Designing an antibody Fv against a Tetrasphaera oxidoreductase

Target, an NAD(P)-dependent oxidoreductase or one domain of it: MSQPDYPITLDVTGRRVLVVGAGPVAERRIRRLLNSAALVDVVAPTATEGIAALADSGSLRWREREFEIEDLVSPRRAWLVHAATGIAGVDDLVGNTAAAEAIWCVRAGDSAKSAAWMPAVGVGRGAADGVQVAVTGGADPPRAPA

Starting antibody Fv: VH: QVQLVQSGAEVKKPGASVKVSCKASGYTSTSYPIHWVRQAPGQGLEYMGWIYSRSGATNYAQKFQGRVTMTRDTSISTVYMEVRRLRSDDTAVYYCATNLNLLDVWGQGTLVTVSS VL: DIVMTQSPSSLSASVGDRVTITCRASQNISRWLHWYQHEPGKAPKLLIYAASILQGGVTSRFSGSGSGTDFTLTISTLQPEDFATYYCLQDWPEPLTFGGGTKVDIK

Structure prediction before any mutation:
């Protein structure tokens, strides 16, 4: 039997969040992080047009290269890392290094190897206006009826 | 709880080298890069570079490339910063700092005086 | 390297004054700008990170603002312990670079 996860709300305002990978999944994560006023640092050799435009506007930093383990801690320690390359060897390296550095890592597409998961978030209307709800289904990817 | 303790003050002649140590204590901190910053008398803070103890990787500011070497001894949680071919304008207080959050833990500073 | 230009290089002020210090980056650095206080003989102390966020344990007399290239540190009501040199630091591209500093002296 799976146990319910421990849900928390993270304040990432002004915190360095590293995103390894720059595909469509990474772009969705990046846009949420930017809406939460995180300082977003992206490492990938290529990126979606959306991520590239965000980098060009100065909304995030894009390091156009392969991940290196120093990226988790330099120039300063990441508060959180998203492993979102879709390449198991790279995402494993990110996750294993993050664990060794005691950095929370969200693994796209592999909830069994993640130490943190992105819940579905709904925003209330009418009487519940401004209420946020986070829903998780344990290790399964949440369906978002938003 | 993390503290950075640096080696003591040094007096050197021009052309010599100096090697300053920075030891992390409080708990093992080899996972955090150690940054080096100096301040010459009457001048502002000047960033020198960093070393990451896990990998041994270094990054040097362009001004110091070729004259500065950073090394580590992970068994004693210590990093070293060496400046070669010292000149009188290398007289400064040298600080190590770590980025638990953002250069928020600093060593006490090491005065290096270069005089003939 | 990014050049960080602080203004003024020094100022004189009295206890109770409002003090404003500016920092200009040579290129867009978003909000990757941080402020430090430095007293002679002591290690620098982080005050503000990410342009505007107060570091824990730092008095709310300090505030920061700005994004892109222009940034401001404000001390709302200067106190005797605030007479020090203030530095901005960017960590957008490597190497990290400090501004030239602003010395705040008693009038």
């Amino acid at each position: 039997m799976s146990q319910p996860d421990y849900p928390i709300t993270l304040d990432v305002t002004g915190r360095r969040v590293l995103v390894v990978g720059a595909g469509p999944v990474a772009e969705r994560r990046i846009r949420r992080l930017l809406n939460s006023a995180a300082l977003v640092d992206v490492v990938a050799p290529t990126a979606t047009e959306g991520i590239a435009a965000l980098a060009d506007s100065g909304s995030l930093r894009w390091r156009e290269r392969e991940f290196e383990i120093e990226d988790l801690v330099s120039p300063r320690r990441a508060w959180l890392v998203h492993a979102a390359t879709g390449i198991a060897g790279v995402d494993d390296l990110v996750g294993n290094t993050a664990a060794a550095e005691a950095i929370w890592c969200v693994r796209a597409g592999d909830s069994a190897k993640s130490a943190a998961w992105m819940p579905a978030v709904g925003v209330g209307r009418g009487a519940a206006d401004g209420v946020q709800v986070a829903v998780t289904g344990g290790a399964d990817p949440p369906r978002a009826p938003a | 709880q993390v503290q950075l303790v640096q080696s003591g003050a040094e007096v050197k002649k021009p052309g010599a080298s100096v090697k300053v140590s920075c030891k992390a204590s409080g708990y093992t901190s080899t996972s955090y890069p150690i940054h080096w910053v100096r301040q010459a008398p009457g001048q502002g803070l000047e960033y020198m570079g960093w070393i990451y103890s896990r990998s041994g990787a270094t990054n040097y500011a362009q001004k110091f490339q070729g004259r500065v070497t950073m090394t580590r001894d992970t068994s004693i949680s210590t990093v070293y910063m060496e400046v070669r071919r010292l000149r009188s304008d290398d007289t400064a207080v040298y600080y190590c700092a770590t980025n638990l959050n953002l250069l928020d833990v600093w060593g006490q500073g090491t005065l290096v005086t270069v005089s003939s | 390297d990014i050049v960080m230009t602080q203004s003024p290089s020094s100022l004189s002020a009295s206890v109770g004054d409002r003090v404003t210090i500016t920092c200009r980056a040579s290129q867009n650095i978003s909000r990757w700008l941080h402020w430090y206080q430095h007293e002679p003989g002591k290690a620098p102390k982080l005050l503000i990170y990410a342009a505007s966020i107060l570091q824990g344990g730092v008095t709310s007399r300090f505030s920061g603002s700005g994004s892109g290239t222009d940034f401001t540190l404000t001390i709302s009501t200067l106190q005797p312990e605030d007479f020090a040199t203030y530095y901005c630091l960017q960590d957008w591209p490597e190497p990290l670079t400090f501004g030239g500093g602003t010395k705040v002296d008693i009038k």

Numbering runs sequentially along each chain. The heavy chain faced target helix residues I69, E70, V73 and E101, the light chain faced strand residues L39, D41 and R61 and nearby loops, and both reached the target's S74–R77 loop. All structures were modeled, so every binding effect is a prediction, not a measurement.

Heavy-chain S31Q/light-chain S30L replaced serines that, respectively, grazed target V73 and E101 and hydrogen-bonded to the target G58 backbone. The variant was predicted to bind less tightly than the starting design. The glutamine remained peripheral, while the leucine lay against G58 and L60. Greasy contact may have been a poor substitute for the hydrogen bond.

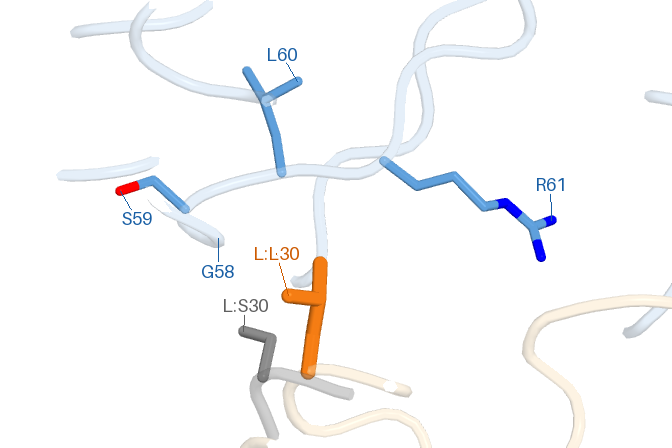
Light-chain S30L near target G58 and L60, with old side chains gray, new ones orange and target residues blue. These views use one predicted model apiece and draw its polar contacts as dashes; the description keeps to bonds found in a majority of the models.

Light-chain W92H shrank a ring that covered target G58, L60 and R61. Computed affinity declined relative to the working design. Histidine kept the R61 contact and backbone hydrogen bond but left G58 and L60, suggesting that tryptophan's breadth mattered.

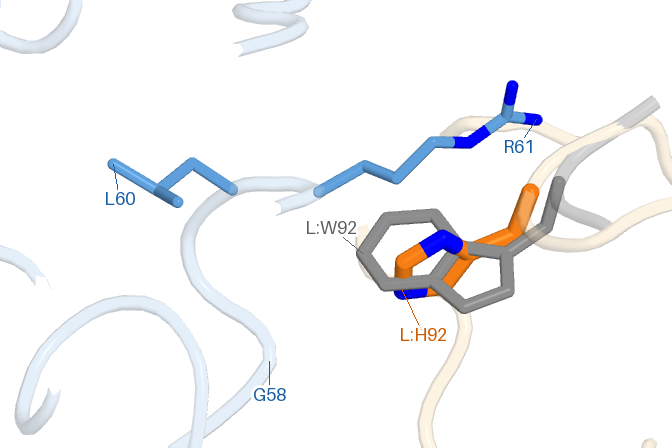
Light-chain W92H beside target G58, L60 and R61.

Light-chain W32I/W92Q removed that same tryptophan and another resting on target R16, L39, D41 and R61. Predicted binding was greatly impaired. No reliable complex emerged, perhaps because too much aromatic surface was lost at once.

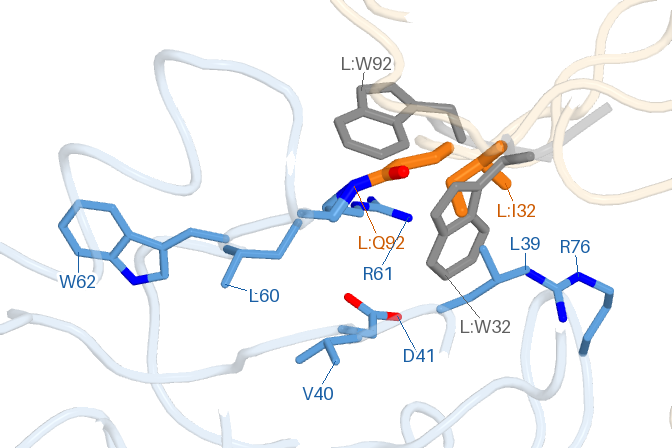
Light-chain W32I/W92Q near target L39, D41, L60 and R61.

Heavy-chain S31E added charge where serine only brushed target V73 and E101. The variant was expected to associate about as readily as the working design and was not kept. Glutamate stayed equally marginal, probably too remote for its charge to matter.

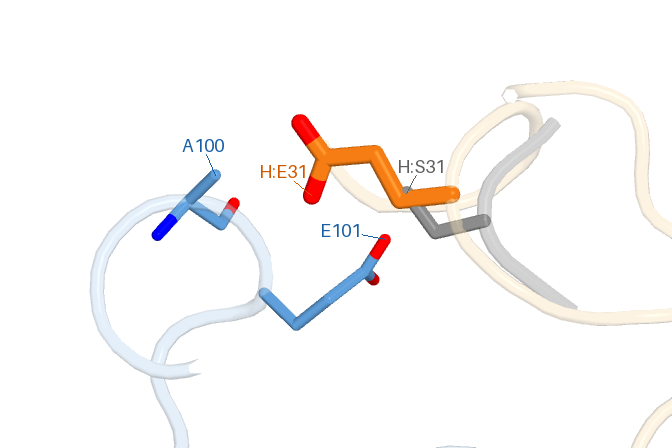
Heavy-chain S31E near target A100 and E101.

Heavy-chain S31E/R54S repeated that change and replaced an arginine salt-bridged to target E101. Modeled binding was weaker than the working design's. Serine found no lasting partner. Since S31E alone was neutral, the lost charge pair was the likely cause.

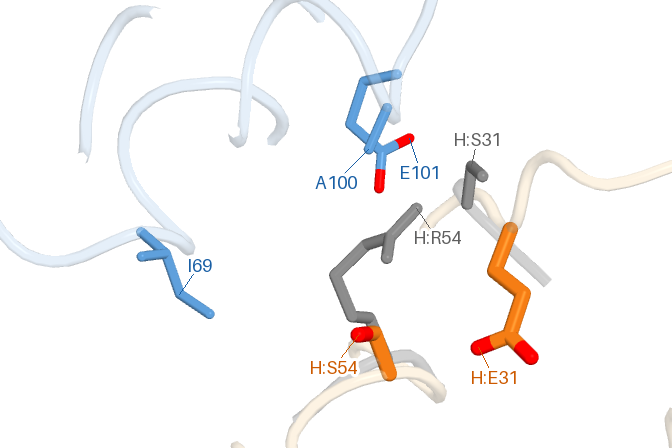
Heavy-chain S31E/R54S near target I69, A100 and E101.

Heavy-chain Y32F/light-chain E94Y altered a tyrosine lying against target R77 and a glutamate hydrogen-bonded to target S74. In silico, affinity was on par with the working design, which was retained. Neither new residue held a contact, but heavy-chain R54 engaged target A100 and E101 more closely. The lost contacts were apparently dispensable or compensated.

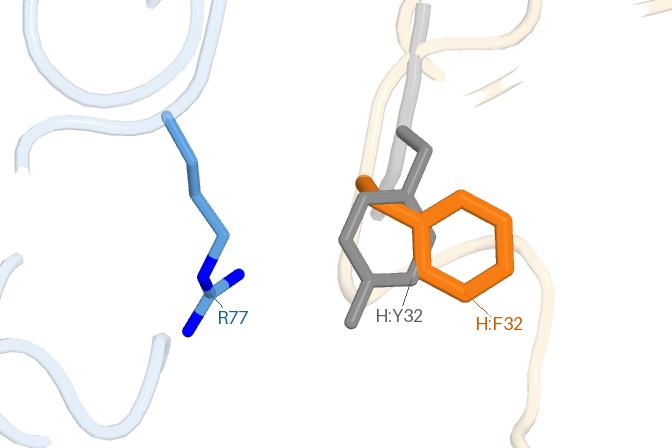
Heavy-chain Y32F near target R77.

Heavy-chain L100N replaced a leucine that skimmed target R77. Predicted binding improved, and this became the working design. Asparagine also only skimmed R77, and some light-chain packing was lost, so the contacts did not explain the gain.

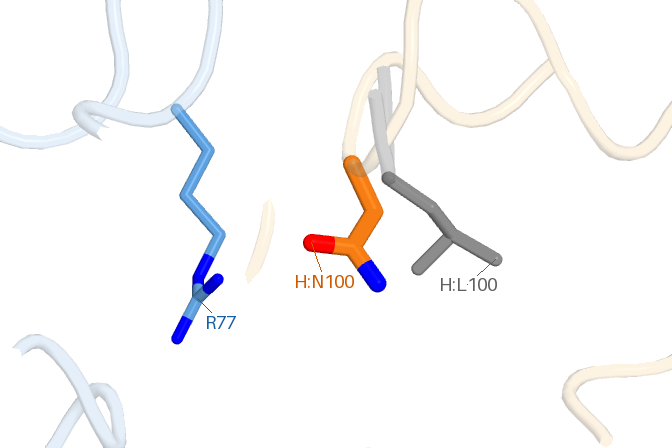
Heavy-chain L100N near target R77.

Light-chain A50L enlarged an alanine nestled against target G14 and L39. The variant was expected to associate far less readily than the working design. It had no dependable bound arrangement, suggesting that leucine did not fit.

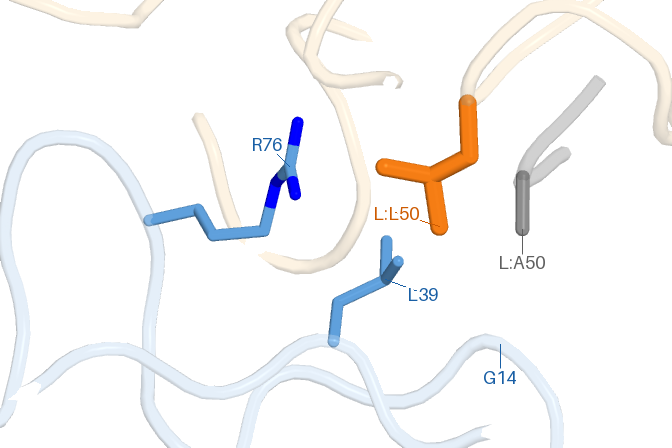
Light-chain A50L near target G14, L39 and R76.

Heavy-chain N100E/light-chain W92F changed the asparagine near target R77 and the tryptophan on target L60 and R61. The model indicated weaker binding than the working design's. Phenylalanine preserved the tryptophan's contacts, but glutamate formed no salt bridge with R77, and light-chain Y49 lost its packing on target G14 and R15. Either change could have been responsible.

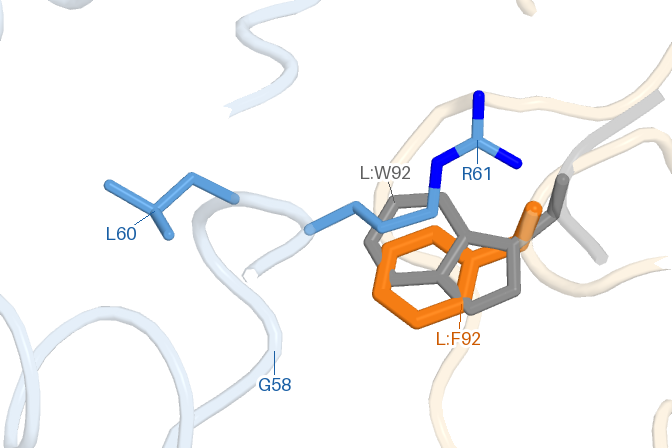
Light-chain W92F beside target G58, L60 and R61.

Light-chain A50I put a branched side chain in place of the alanine against target G14 and L39. Computed affinity fell far below the working design's. No credible complex formed, again consistent with crowding.

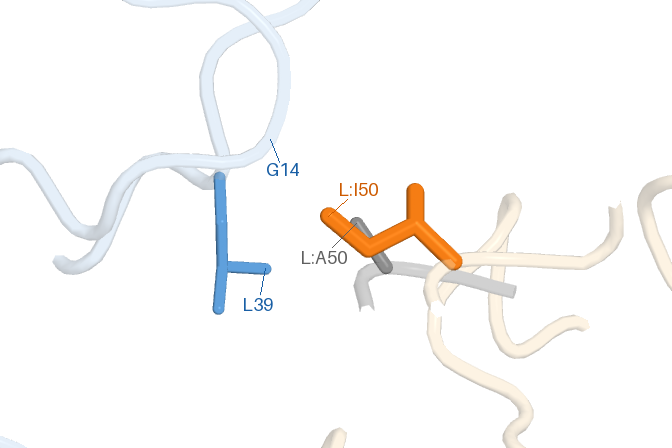
Light-chain A50I near target G14 and L39.

Light-chain S30I/D91T replaced a serine now only grazing target G58 and an aspartate that touched target P75 and salt-bridged to R76. Binding was predicted to suffer greatly. The model could not place the antibody reliably. Losing the charge pair was a plausible cause, though the isoleucine may have contributed.

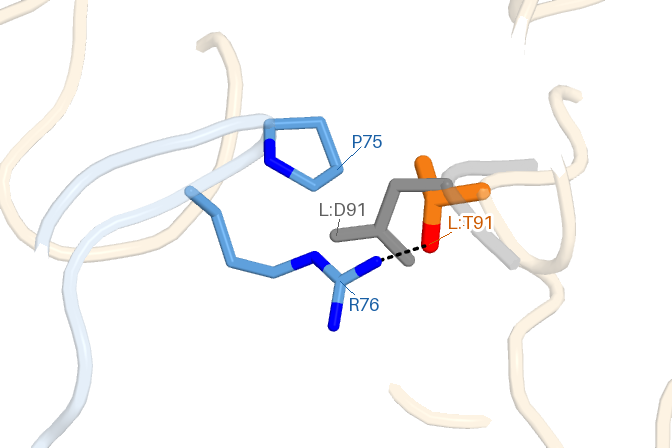
Light-chain D91T near target P75 and R76.

Light-chain A50Y substituted an aromatic ring for the methyl group facing target G14 and L39. Predicted association was far poorer than the working design's. The bound arrangement was again uncertain. Glycine has no side chain, so its backbone can approach a partner closely, which probably left room only for a small residue.

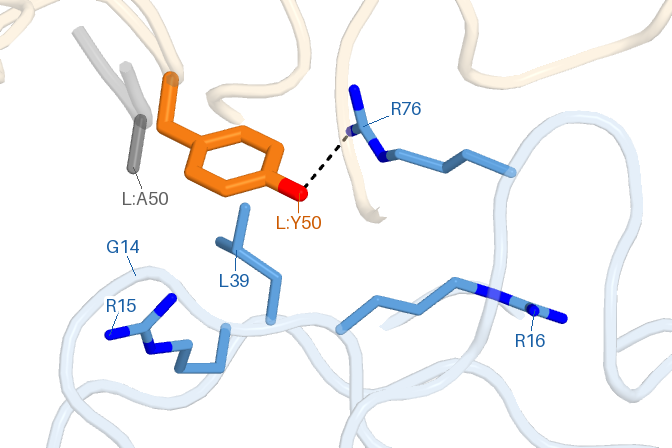
Light-chain A50Y near target G14, R15, R16 and L39.

Light-chain S30N/P93S changed residues at the fringes of target G58 and R61, respectively. The variant was predicted to bind more tightly and became the working design. Asparagine restored the hydrogen bond to the G58 backbone, light-chain W92 regained G58, and light-chain H34 bonded to target R76. The new serine remained marginal. The longer polar reach at position 30 may have helped, but so might removing the rigid proline.

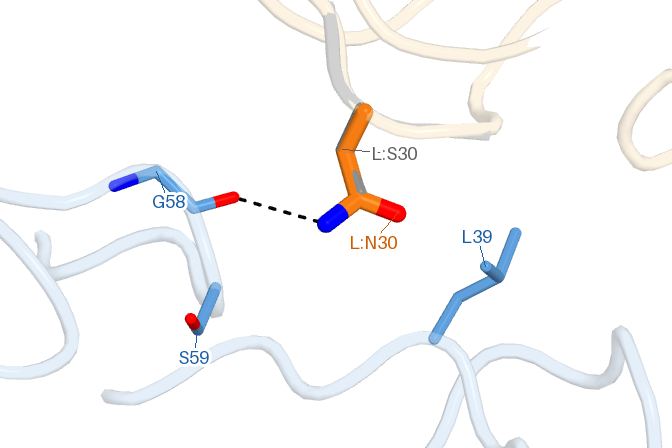
Light-chain S30N near target L39, G58 and S59.

Heavy-chain P33A/light-chain W32R replaced a proline on target V73 and the tryptophan on target R16, L39 and D41. Computed affinity rose above the working design's, and both changes were kept. Arginine retained L39, hydrogen-bonded to the target V40 backbone and salt-bridged to D41, suiting a strand that offered both hydrophobic and polar partners. Alanine still touched V73, while heavy-chain H35 and N101 gained hydrogen bonds to the target P75 backbone and R76, respectively, although a few other contacts lapsed. Either change, or both, could explain the gain.

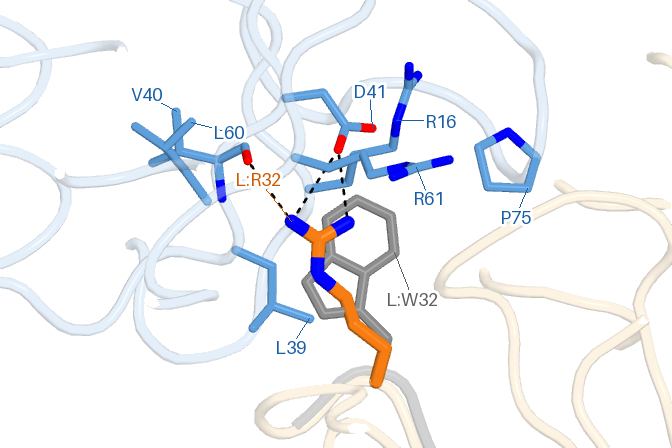
Light-chain W32R beside target L39, V40 and D41.

Heavy-chain A57S added a hydroxyl to a residue resting on target E70. Predicted binding was essentially unchanged, so the working design stayed. Serine hydrogen-bonded to E70, but light-chain N28 lost its bond to the target S57 backbone, possibly offsetting any benefit.

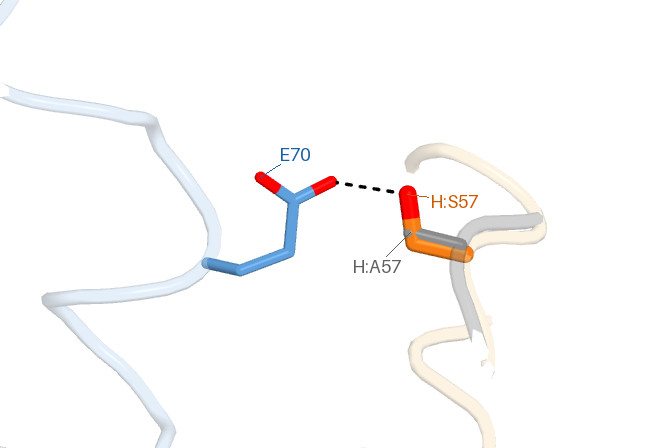
Heavy-chain A57S beside target E70.

Heavy-chain R54Q/S55L replaced the arginine bonded to target E101 and the A100 backbone, and a serine hydrogen-bonded to target E70. The variant was expected to associate less readily than the working design. Glutamine made only glancing contact, and leucine settled on target I69, apparently too little to replace the polar bonds to this acidic patch.

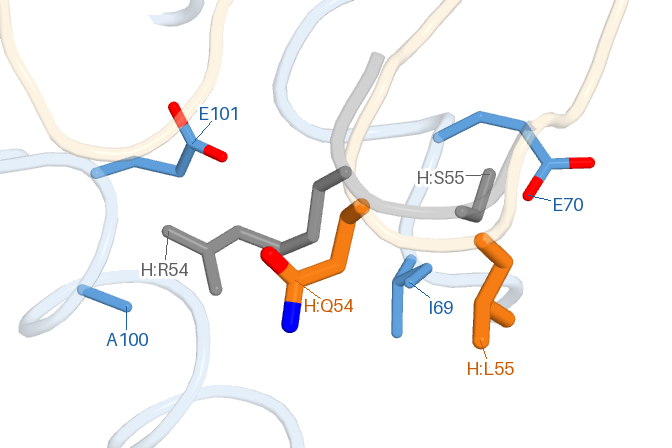
Heavy-chain R54Q/S55L near target I69, E70, A100 and E101.

The best design carried heavy-chain P33A/L100N and light-chain S30N/W32R/P93S. It was predicted to bind far better than the start, with a confidently modeled interface.

Final sequence: VH: QVQLVQSGAEVKKPGASVKVSCKASGYTSTSYAIHWVRQAPGQGLEYMGWIYSRSGATNYAQKFQGRVTMTRDTSISTVYMEVRRLRSDDTAVYYCATNNNLLDVWGQGTLVTVSS VL: DIVMTQSPSSLSASVGDRVTITCRASQNINRRLHWYQHEPGKAPKLLIYAASILQGGVTSRFSGSGSGTDFTLTISTLQPEDFATYYCLQDWSEPLTFGGGTKVDIK

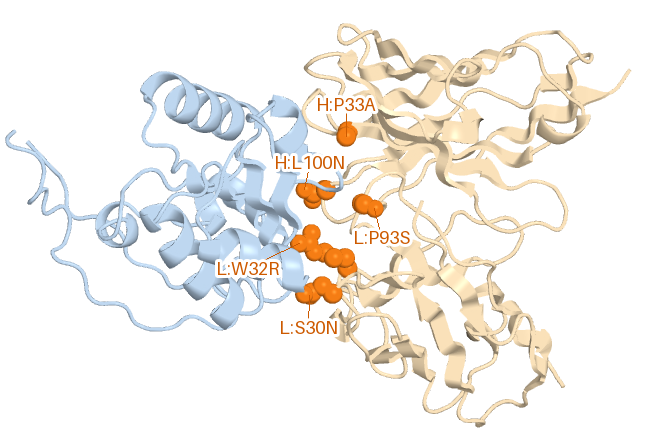
The final complex, with the target pale blue, the binder pale orange and changed side chains as orange spheres.

The predictions favored positive charge opposite the target's acids, with heavy-chain R54 at E101 and light-chain R32 at D41. They favored small polar partners too, with heavy-chain S55 at target E70 and light-chain N30 at the target G58 backbone. Light-chain position 92 did best with tryptophan across target G58, L60 and R61, and position 50 with alanine against target G14. Heavy-chain W50 and Y52 covered the target's I69–S74 stretch throughout, though neither was varied. Light-chain D91 seemed worth keeping near target P75, even though its R76 salt bridge was absent from the final model. Heavy-chain position 100 favored asparagine for unclear reasons.

The predictions argued most clearly against bulk at light-chain position 50. More tentatively, since most such changes came in pairs, they disfavored smaller side chains at light-chain 92, hydrophobic ones at light-chain 30, and giving up the heavy chain's polar bonds to target E70 and E101.